Client: The target is thiamine phosphate synthase from asterids, an enzyme of vitamin B1 synthesis; the sequence may be one domain of it. Target: MLVAKAAGGPYLVAKGMAMIERKKEERENRVGGWVAMARQREKDAETRDFLEAAKACLEICRSKGVPLLINDRVDVALACDADGVHVGQSDMPTNFVRSLLGPEKIIGVSCKTPQQAQQAWIDGADYIGSGGVYPTNTKANNRTIGLDGLKTVCLASKLPVVAIGGIGLSNARSVMEIGVPNLKGVAAVSALFDRECVLTETKKLHAALMEAASRVK
The binder is a 65-residue minibinder. Starting design: MRSRRFRRLLRSDEGPFRIFSFDWKELKKATKKYGKENGIKDPKEAIEEFVDELLTALPSASRPR

Predicted complex (target, then binder):
């Protein structure tokens, strides 16, 4: 699209100008604290489509300074040269993932217990995701650990922790307020990619997280 | 390179780390709708433009404008 729709084009220019006017400390900042994660929940048949989408997403993420991780599919991450992966306890073992990806790629591991968090550190993960903190709509086969479980995992972990599972605007503040130093943030999962809803909810969640982080300091 | 910078960020006291997770099936549905609304027939182009717009709208770790 050579000229973005009216909102897109003017919006991009205005954002660039605002960044130029930011204070010195803000301009010296880092990766913007966002990480994108692409996930394929459905089986088979779509791997070629997923790979092509991952390549397209990666190009855009890199242009914005946002790392892109691939969830579960280490083969897709290798094929598109993603920035890293996030795997669970039933996926490829973490030490094997590290050997395949090398020392420079990002590896996150889902952990529900202190023992799993300790093993992730031993196996060479960079961070852990811990949860489900809250119930989701998927009943029966969903195990939650709650805020108490999350805190227990954080206290046992030598790695930075990102809270996952059932986290949104209504409860993100409570998660950040458990008061442990290695809880670095949350993973928010959008169930719907309705453009209007995603943009609105993401902005609201970001504001709530930034406020909560300033209090816990 | 990028992972080294990312590891420094994870260990720092800077503001909360945020993962924006998206499901491929839902992304595919949203980009198809986006393409129809914007006259984009190429699925790859629709993905690129939708993701670009979404990421551009995300607040940075720094103060917004």
């Amino acid at each position: 699209m050579l000229v973005a729709k009216a909102a897109g084009g003017p919006y991009l220019v205005a954002k660039g100008m605002a960044m130029i006017e930011r204070k010195k400390e803000e301009r010296e900042n880092r990766v913007g604290g966002w990480v994108a994660m692409a996930r394929q929940r459905e089986k088979d048949a779509e791997t070629r489509d997923f790979l092509e989408a991952a390549k397209a997403c990666l190009e855009i993420c890199r242009s914005k300074g946002v790392p892109l991780l691939i969830n579960d599919r280490v083969d897709v991450a290798l094929a598109c040269d993603a920035d890293g992966v996030h795997v669970g306890q039933s996926d490829m073992p973490t030490n094997f993932v590290r050997s395949l990806l090398g020392p420079e790629k990002i590896i996150g591991v889902s952990c529900k217990t202190p023992q799993q968090a300790q093993q992730a550190w031993i196996d060479g993960a960079d961070y852990i995701g811990s949860g489900g903190v809250y119930p989701t709509n998927t009943k029966a086969n969903n195990r939650t650990i709650g805020l108490d479980g999350l805190k227990t995992v954080c206290l046992a972990s030598k790695l930075p922790v990102v809270a996952i599972g059932g986290i949104g605007l209504s409860n993100a503040r409570s998660v950040m307020e458990i008061g442990v130093p290695n809880l670095k943030g949350v993973a928010a999962v959008s169930a719907l990619f309705d453009r209007e809803c995603v943009l609105t909810e993401t902005k609201k969640l970001h504001a709530a997280l930034m406020e909560a982080a300033s209090r816990v300091k | 390179m990028r992972s080294r910078r990312f590891r420094r960020l994870l260990r720092s006291d800077e503001g909360p780390f945020r993962i924006f997770s998206f499901d491929w099936k839902e992304l595919k549905k949203a980009t198809k709708k986006y393409g129809k609304e914007n006259g984009i027939k190429d699925p790859k182009e629709a993905i690129e433009e939708f993701v670009d717009e979404l990421l551009t709208a995300l607040p940075s770790a720094s103060r917004p404008r």
Which part of the target is in play?

Consultant: The modelled site mixes greasy and charged surface. I60, L199, L205, L209 and F193 offer hydrophobic contact, as do I106, Y127 and V186 elsewhere. Around them sit acids (D49, E59, D83, D126) and bases (K64, R195, K203). Everything here, structures and binding effects alike, is computed, not measured. The starting design has no confident modelled pose, so what its residues touch is unknown.

Client: First candidate: N38G in helix 2 with R65E in the C-terminal loop. The old contacts are unknown. What happens?

Consultant: Binding is predicted to stay about level, so the start remains the reference. Neither G38 nor E65 makes a steady target contact, which fits the flat result.

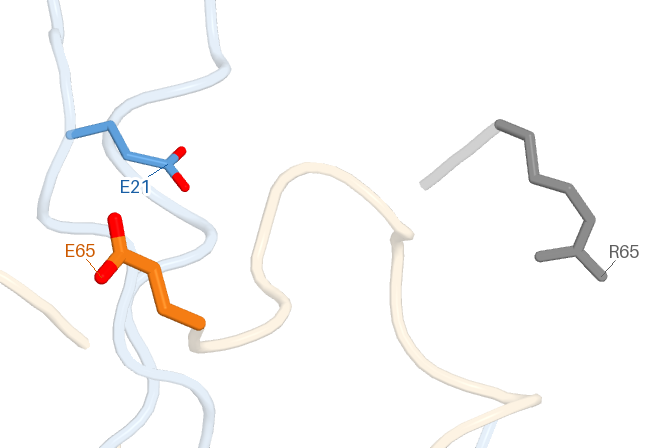
R65E, with the old side chain in gray, the new one in orange and target residue E21 in blue. These views use one predicted model apiece and draw its polar contacts as dashes; the description keeps to bonds found in a majority of the models.

Client: Next, L27E in helix 2 and D52S in helix 3, again with no known contacts to lose.

Consultant: This pair is predicted to diminish binding; the reference stays. The new model isn't confident either, so contacts can't explain the drop. Putting a charge in place of a greasy leucine is one suspect, but the edits came together.

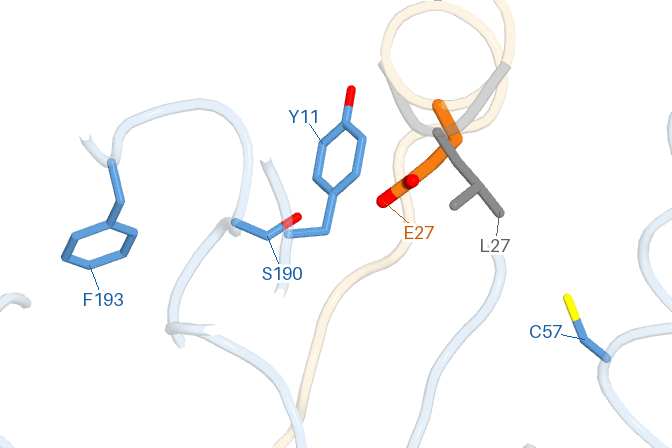
L27E, with target residues Y11, C57, S190 and F193.

Client: Now four edits at once: S12Y in a loop, F17Y in strand 1, and E26L and L27Y in helix 2. The old contacts are still unknown.

Consultant: No real change in binding is predicted, and the reference holds. L26 packs against F193, but Y17 only grazes P10, Y27 only grazes C57, and Y12 finds nothing steady. The added aromatic rings appear to gain little grip.

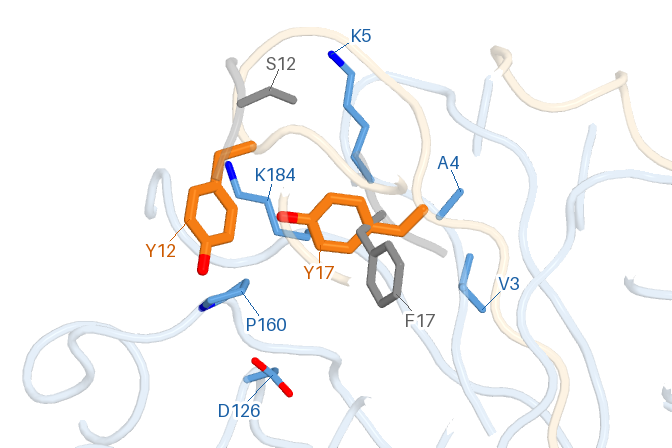
F17Y and S12Y, with target residues V3, A4, K5, D126, P160 and K184.

Client: L58V, in helix 3, trims one greasy side chain. Its old partners are unknown.

Consultant: The candidate is predicted to bind about as well as the reference, which stays. V58 makes only slight contact with K203, and the contacts say little more.

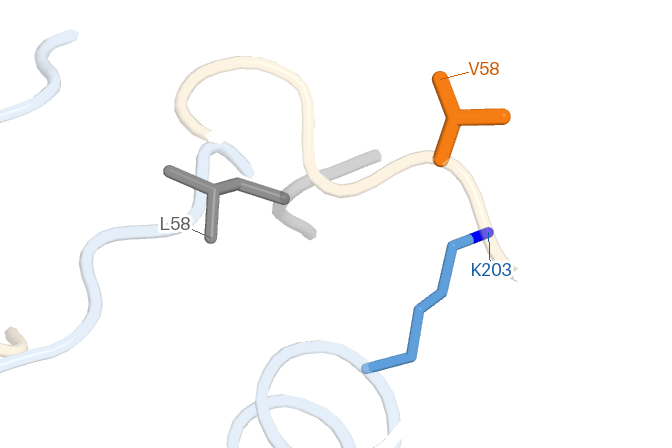
L58V, with target residue K203.

Client: R7K in helix 1 keeps the positive charge, starting from unknown contacts.

Consultant: Predicted binding is again about even, with no new reference. K7 forms a salt bridge with D126, packs on it and I106, and its side chain hydrogen-bonds to the backbone of P103, E104 and K105. R98, also positive, sits nearby. Keeping the charge may be why little changes.

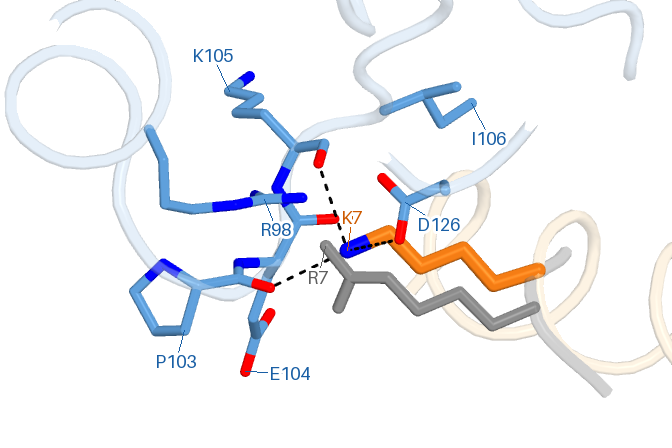
R7K, with target residues R98, P103, E104, K105, I106 and D126.

Client: R18I, in strand 1, swaps a charged side chain for a greasy one. R18's contacts are unknown too.

Consultant: This edit is predicted to boost binding, and the candidate becomes the reference. I18 packs on L205, H206 and L209. A hydrophobic side chain probably suits that largely greasy patch better than a charged one.

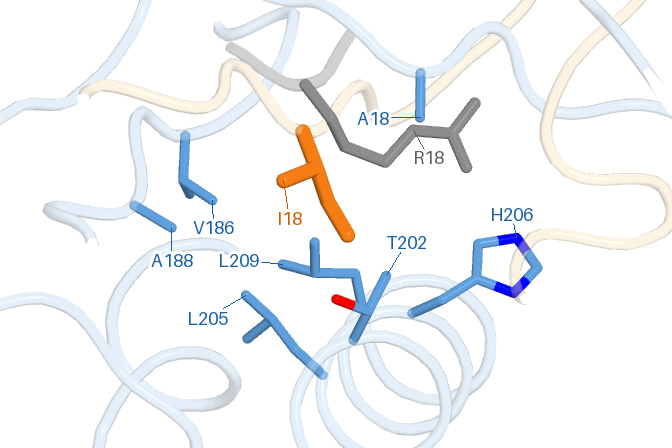
R18I, with target residues A18, V186, A188, T202, L205, H206 and L209.

Client: With this reference, L10 in helix 1 packs on Y127 and P160. What does L10F do?

Consultant: It is predicted to diminish binding, so the reference is kept. F10 holds P160 and reaches K184 but loses Y127. The pose shifts, and R2 gives up its salt bridge with D83. The larger ring may not fit where leucine did.

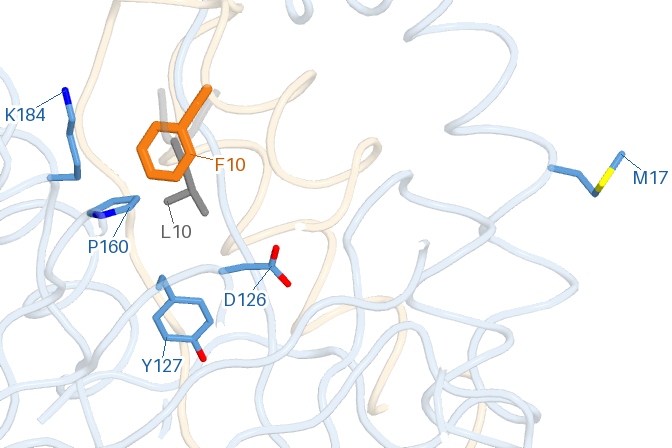
L10F, with target residues M17, D126, Y127, P160 and K184.

Client: D52S now comes alone. In the reference, D52 forms a salt bridge with K64.

Consultant: Even so, binding is predicted to hold roughly steady, and the reference stays. S52 touches I60 and K64 only lightly. As the pose shifts, W24 gains packing on D49 and F50, while E53 loses L199. Those gains may offset the lost charge pair.

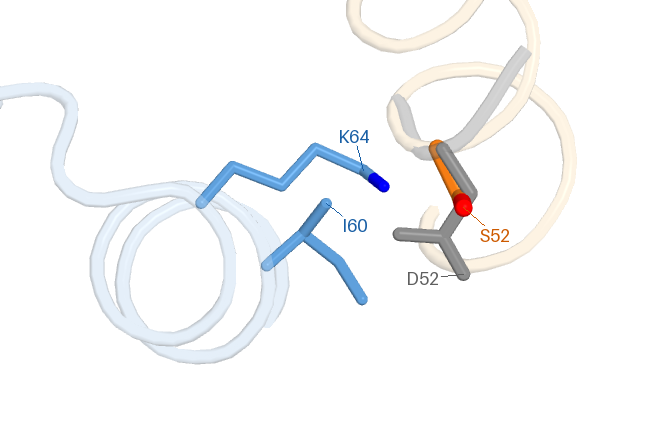
D52S, with target residues I60 and K64.

Client: Another set of four: G15T, F17W, I18P and A30W. G15 lightly touches I20 and M210. F17 packs on K184 and pairs backbone to backbone with K184 and V186. I18 packs on L205, H206 and L209, and A30 on F193.

Consultant: Together they are predicted to diminish binding, and the reference is unchanged. The confident pose is gone, so no new contacts can be named. Proline is a poor fit for a strand, which may contribute, but no single edit can be blamed.

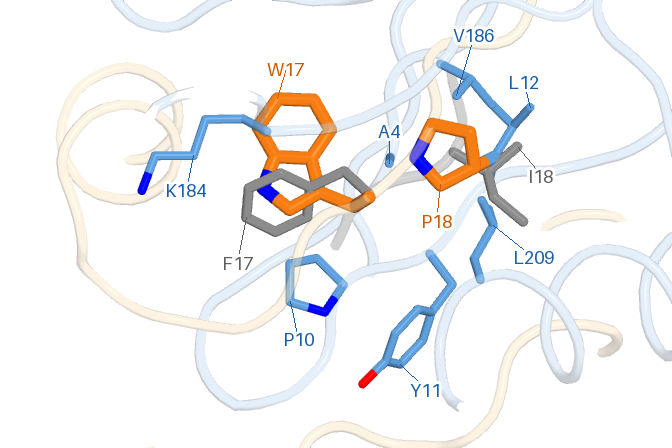
F17W and I18P, with target residues A4, P10, Y11, L12, K184, V186 and L209.

Client: E48K reverses a charge in helix 3. E48 packs on I60.

Consultant: Here the edit is predicted to boost binding, giving a new reference. K48 keeps I60, adds A56 and E59, and forms a salt bridge with E59. Replacing a like charge near E59 with an opposite one is the likely reason, although the pose also shifts.

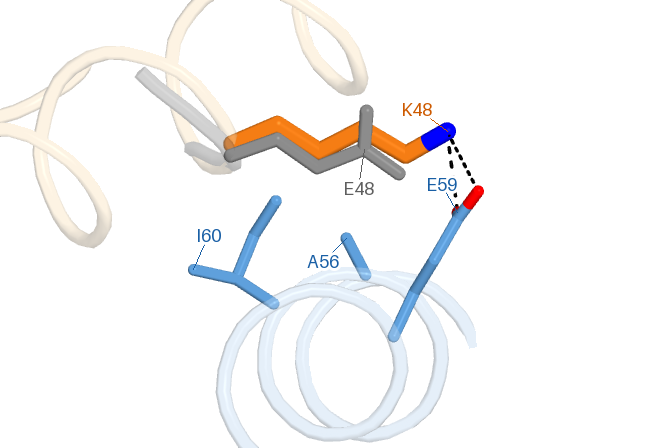
E48K, with target residues A56, E59 and I60.

Client: S12K next. The backbone of S12, in a loop, hydrogen-bonds to K184.

Consultant: Little change in binding is predicted, so the reference carries on. K12 has no steady contact, and R2 loses its packing on R62 and D83, while P59 gains H206. The contacts don't settle why the balance comes out even.

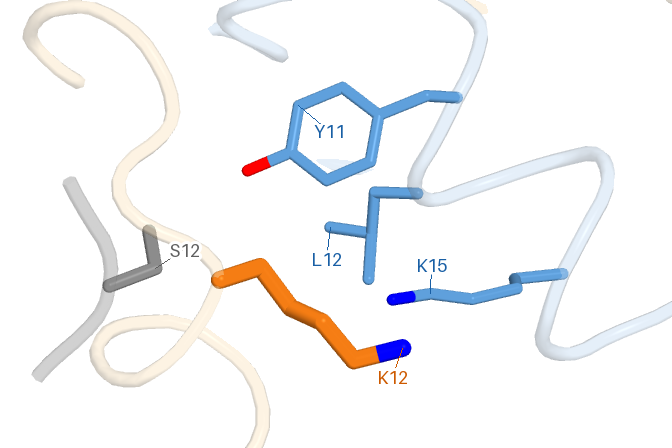
S12K, with target residues Y11, L12 and K15.

Client: F6L, in helix 1, where F6 packs on P67, I106 and Y127?

Consultant: Binding is predicted to be much the same, and the reference stands. L6 keeps P67 and I106 but loses Y127. Leucine is still greasy, which probably preserves enough of the packing.

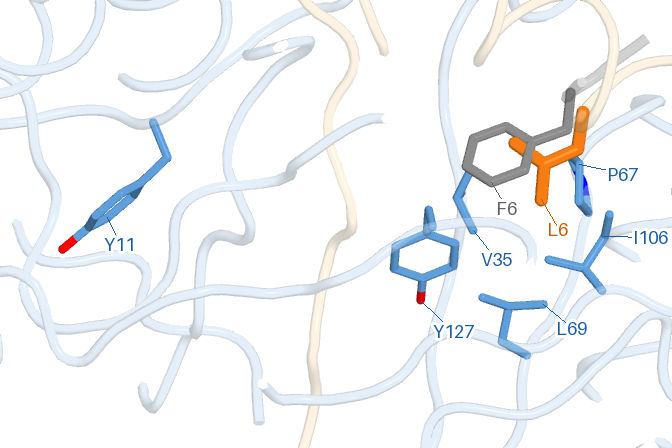
F6L, with target residues Y11, V35, P67, L69, I106 and Y127.

Client: F17L and I18V trim two neighbours in strand 1. F17 packs on V162 and K184 and pairs through its backbone with K184 and V186; I18 packs on V186, L205, H206 and L209.

Consultant: The pair is predicted to leave binding nearly unchanged, and the reference remains. L17 keeps the backbone pairing but loses its side-chain packing, and V18 retains only L209. F22 gains contacts with M37 and R39 as the pose shifts, which may compensate.

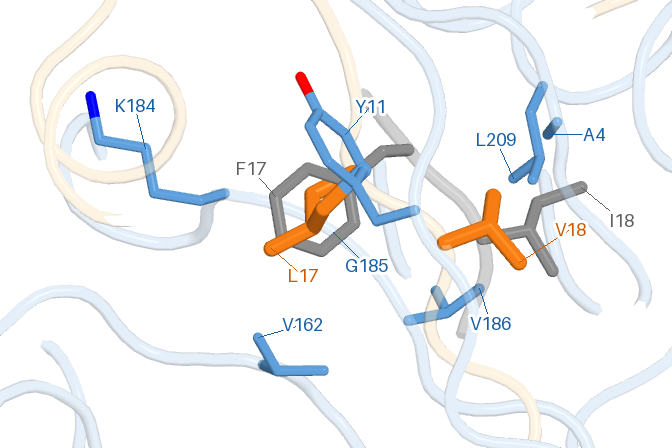
F17L and I18V, with target residues A4, Y11, V162, K184, G185, V186 and L209.

Client: Two more in strand 1: I19F and F22V. I19 packs on K15, V162 and A187 and pairs with the backbone of V186 and A188. F22 packs on S190 and V198.

Consultant: A boost to binding is predicted, and this candidate is the new reference. F19 keeps the pairing and packs on L2, A4, Y127, V162 and A187; V22 packs on the target's M1 and L192 and pairs with M1. The larger ring at 19 plausibly covers more greasy surface, but the two edits can't be separated.

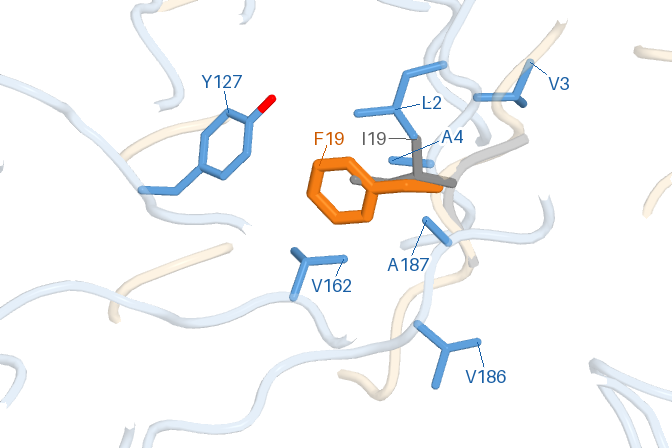
I19F, with target residues L2, V3, A4, Y127, V162, V186 and A187.

Client: R2M and E14N, both in loops. R2 forms a salt bridge with D83 and packs on R62, G65 and P67, with R62's like charge close by. E14 has no steady contact.

Consultant: Binding is predicted to stay close to the reference, which is retained. M2 packs on G65, V66 and P67, and N14 touches nothing steadily. Losing the attraction to D83 may be balanced by escaping R62's repulsion.

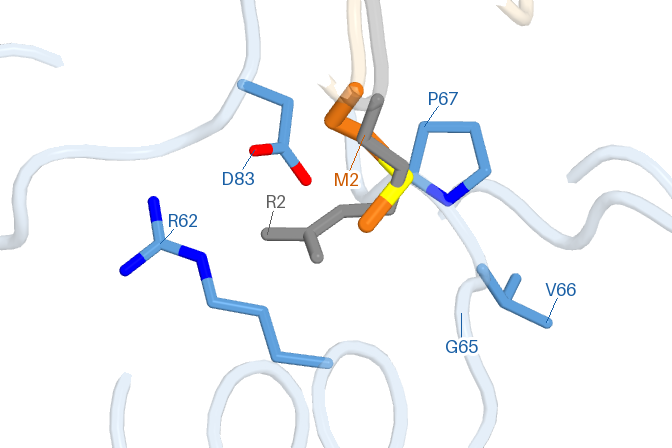
R2M, with target residues R62, G65, V66, P67 and D83.

Client: S60H, near the end of helix 3? S60 only brushes K5.

Consultant: No meaningful shift in binding is predicted; the reference stays. H60 makes just a light contact with G8, so the swap gives the site little new to hold.

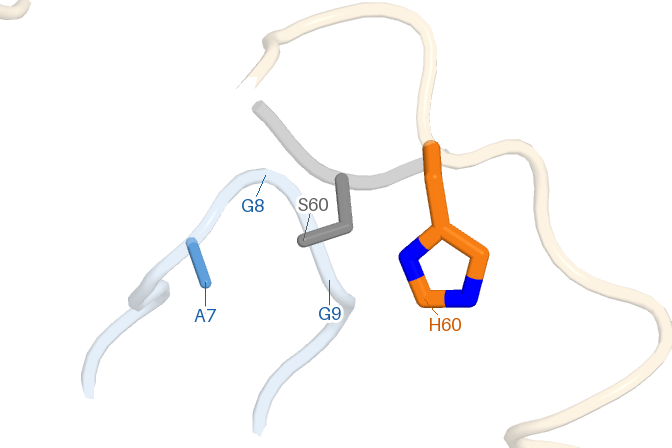
S60H, with target residues A7, G8 and G9.

Client: Four together: R2E, F20M, K25L and P59L. R2 has the contacts just described. F20, in strand 1, packs on V3, V198 and T202 and pairs with the backbone of L2 and V3. K25 bonds to the binder's own E21, and P59 packs on K203, its backbone hydrogen-bonding to K5.

Consultant: The set is predicted to boost binding and becomes the reference. M20 packs on L12 and S190 and pairs with V13, L59 packs on K64, and L25 has no steady contact. E2 sits near E104, a like charge. The pose shifts, so the gain can't be assigned to one edit.

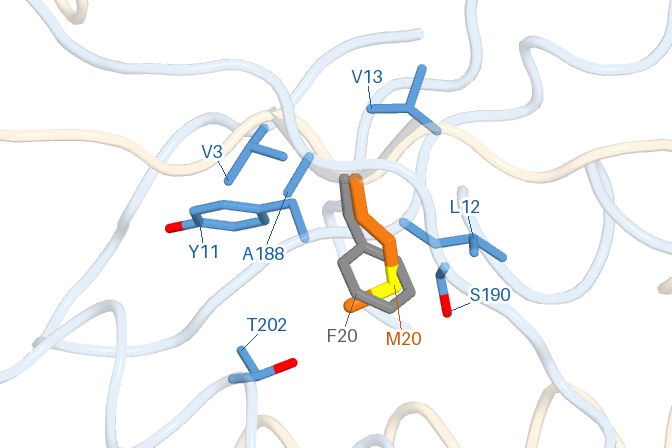
F20M, with target residues V3, Y11, L12, V13, A188, S190 and T202.

Client: E2M then removes that acid beside E104.

Consultant: Predicted binding barely moves, so the reference is kept. M2 packs on G65, V66, P67 and D83, and R4 gains a salt bridge with E104. But the binder's M1 loses P67 and D83, which may cancel the benefit.

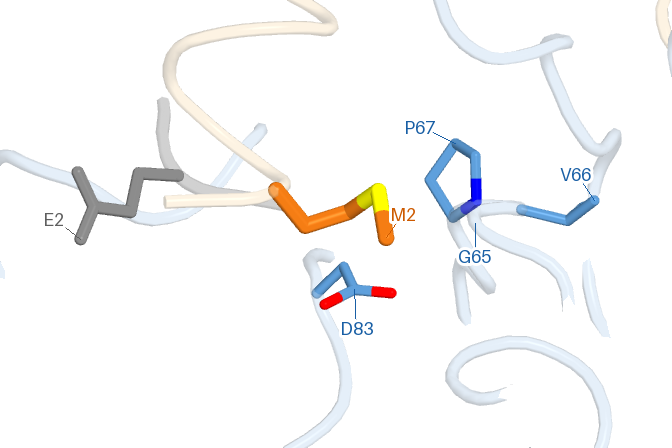
E2M, with target residues G65, V66, P67 and D83.

Client: Which design stands as the overall best?

Consultant: The one carrying R2E, F20M, K25L and P59L on top of R18I, E48K, I19F and F22V. It is predicted to bind far better than the start, with a confident modelled interface. Final design: MESRRFRRLLRSDEGPFIFMSVDWLELKKATKKYGKENGIKDPKEAIKEFVDELLTALLSASRPR

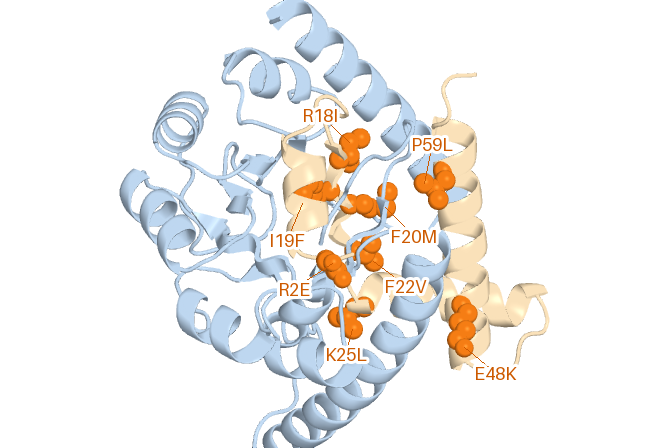
The whole final complex, with the target in pale blue, the binder in pale orange and the side chains that differ from the start as orange spheres.

Client: What does this target want from a binder?

Consultant: The predictions favor a greasy strand 1 whose backbone pairs with the target's strands. Position 18 wants a hydrophobic side chain against L205, H206 and L209: isoleucine beats arginine, and valine is tolerated alongside F17L. Phenylalanine at 19 suits the surface around Y127 and V162, though its gain came with F22V. Proline at 18 is best avoided, with the caution that it was tried only in a group.

In helix 1, leucine at 10 is preferred to phenylalanine against Y127 and P160. A positive residue at 7 can meet D126, and position 6 accepts phenylalanine or leucine.

In helix 2, W24 covers G16, M17, D49 and F50, while L27 packs on L192. A charge at 27 looks risky: L27E fell alongside D52S, which is roughly neutral alone in a later reference.

In helix 3, lysine at 48 is the clearest charge lesson, pairing with E59 where glutamate can't. L55 packs on L12, I60 and C61. D52 pairs with K64, yet serine is tolerated there.

Position 2 accepts arginine, methionine or glutamate, so it seems a poor place to look for large gains. The broader advice is to match charges, keep greasy patches covered, and avoid assuming that a bigger side chain will grip better.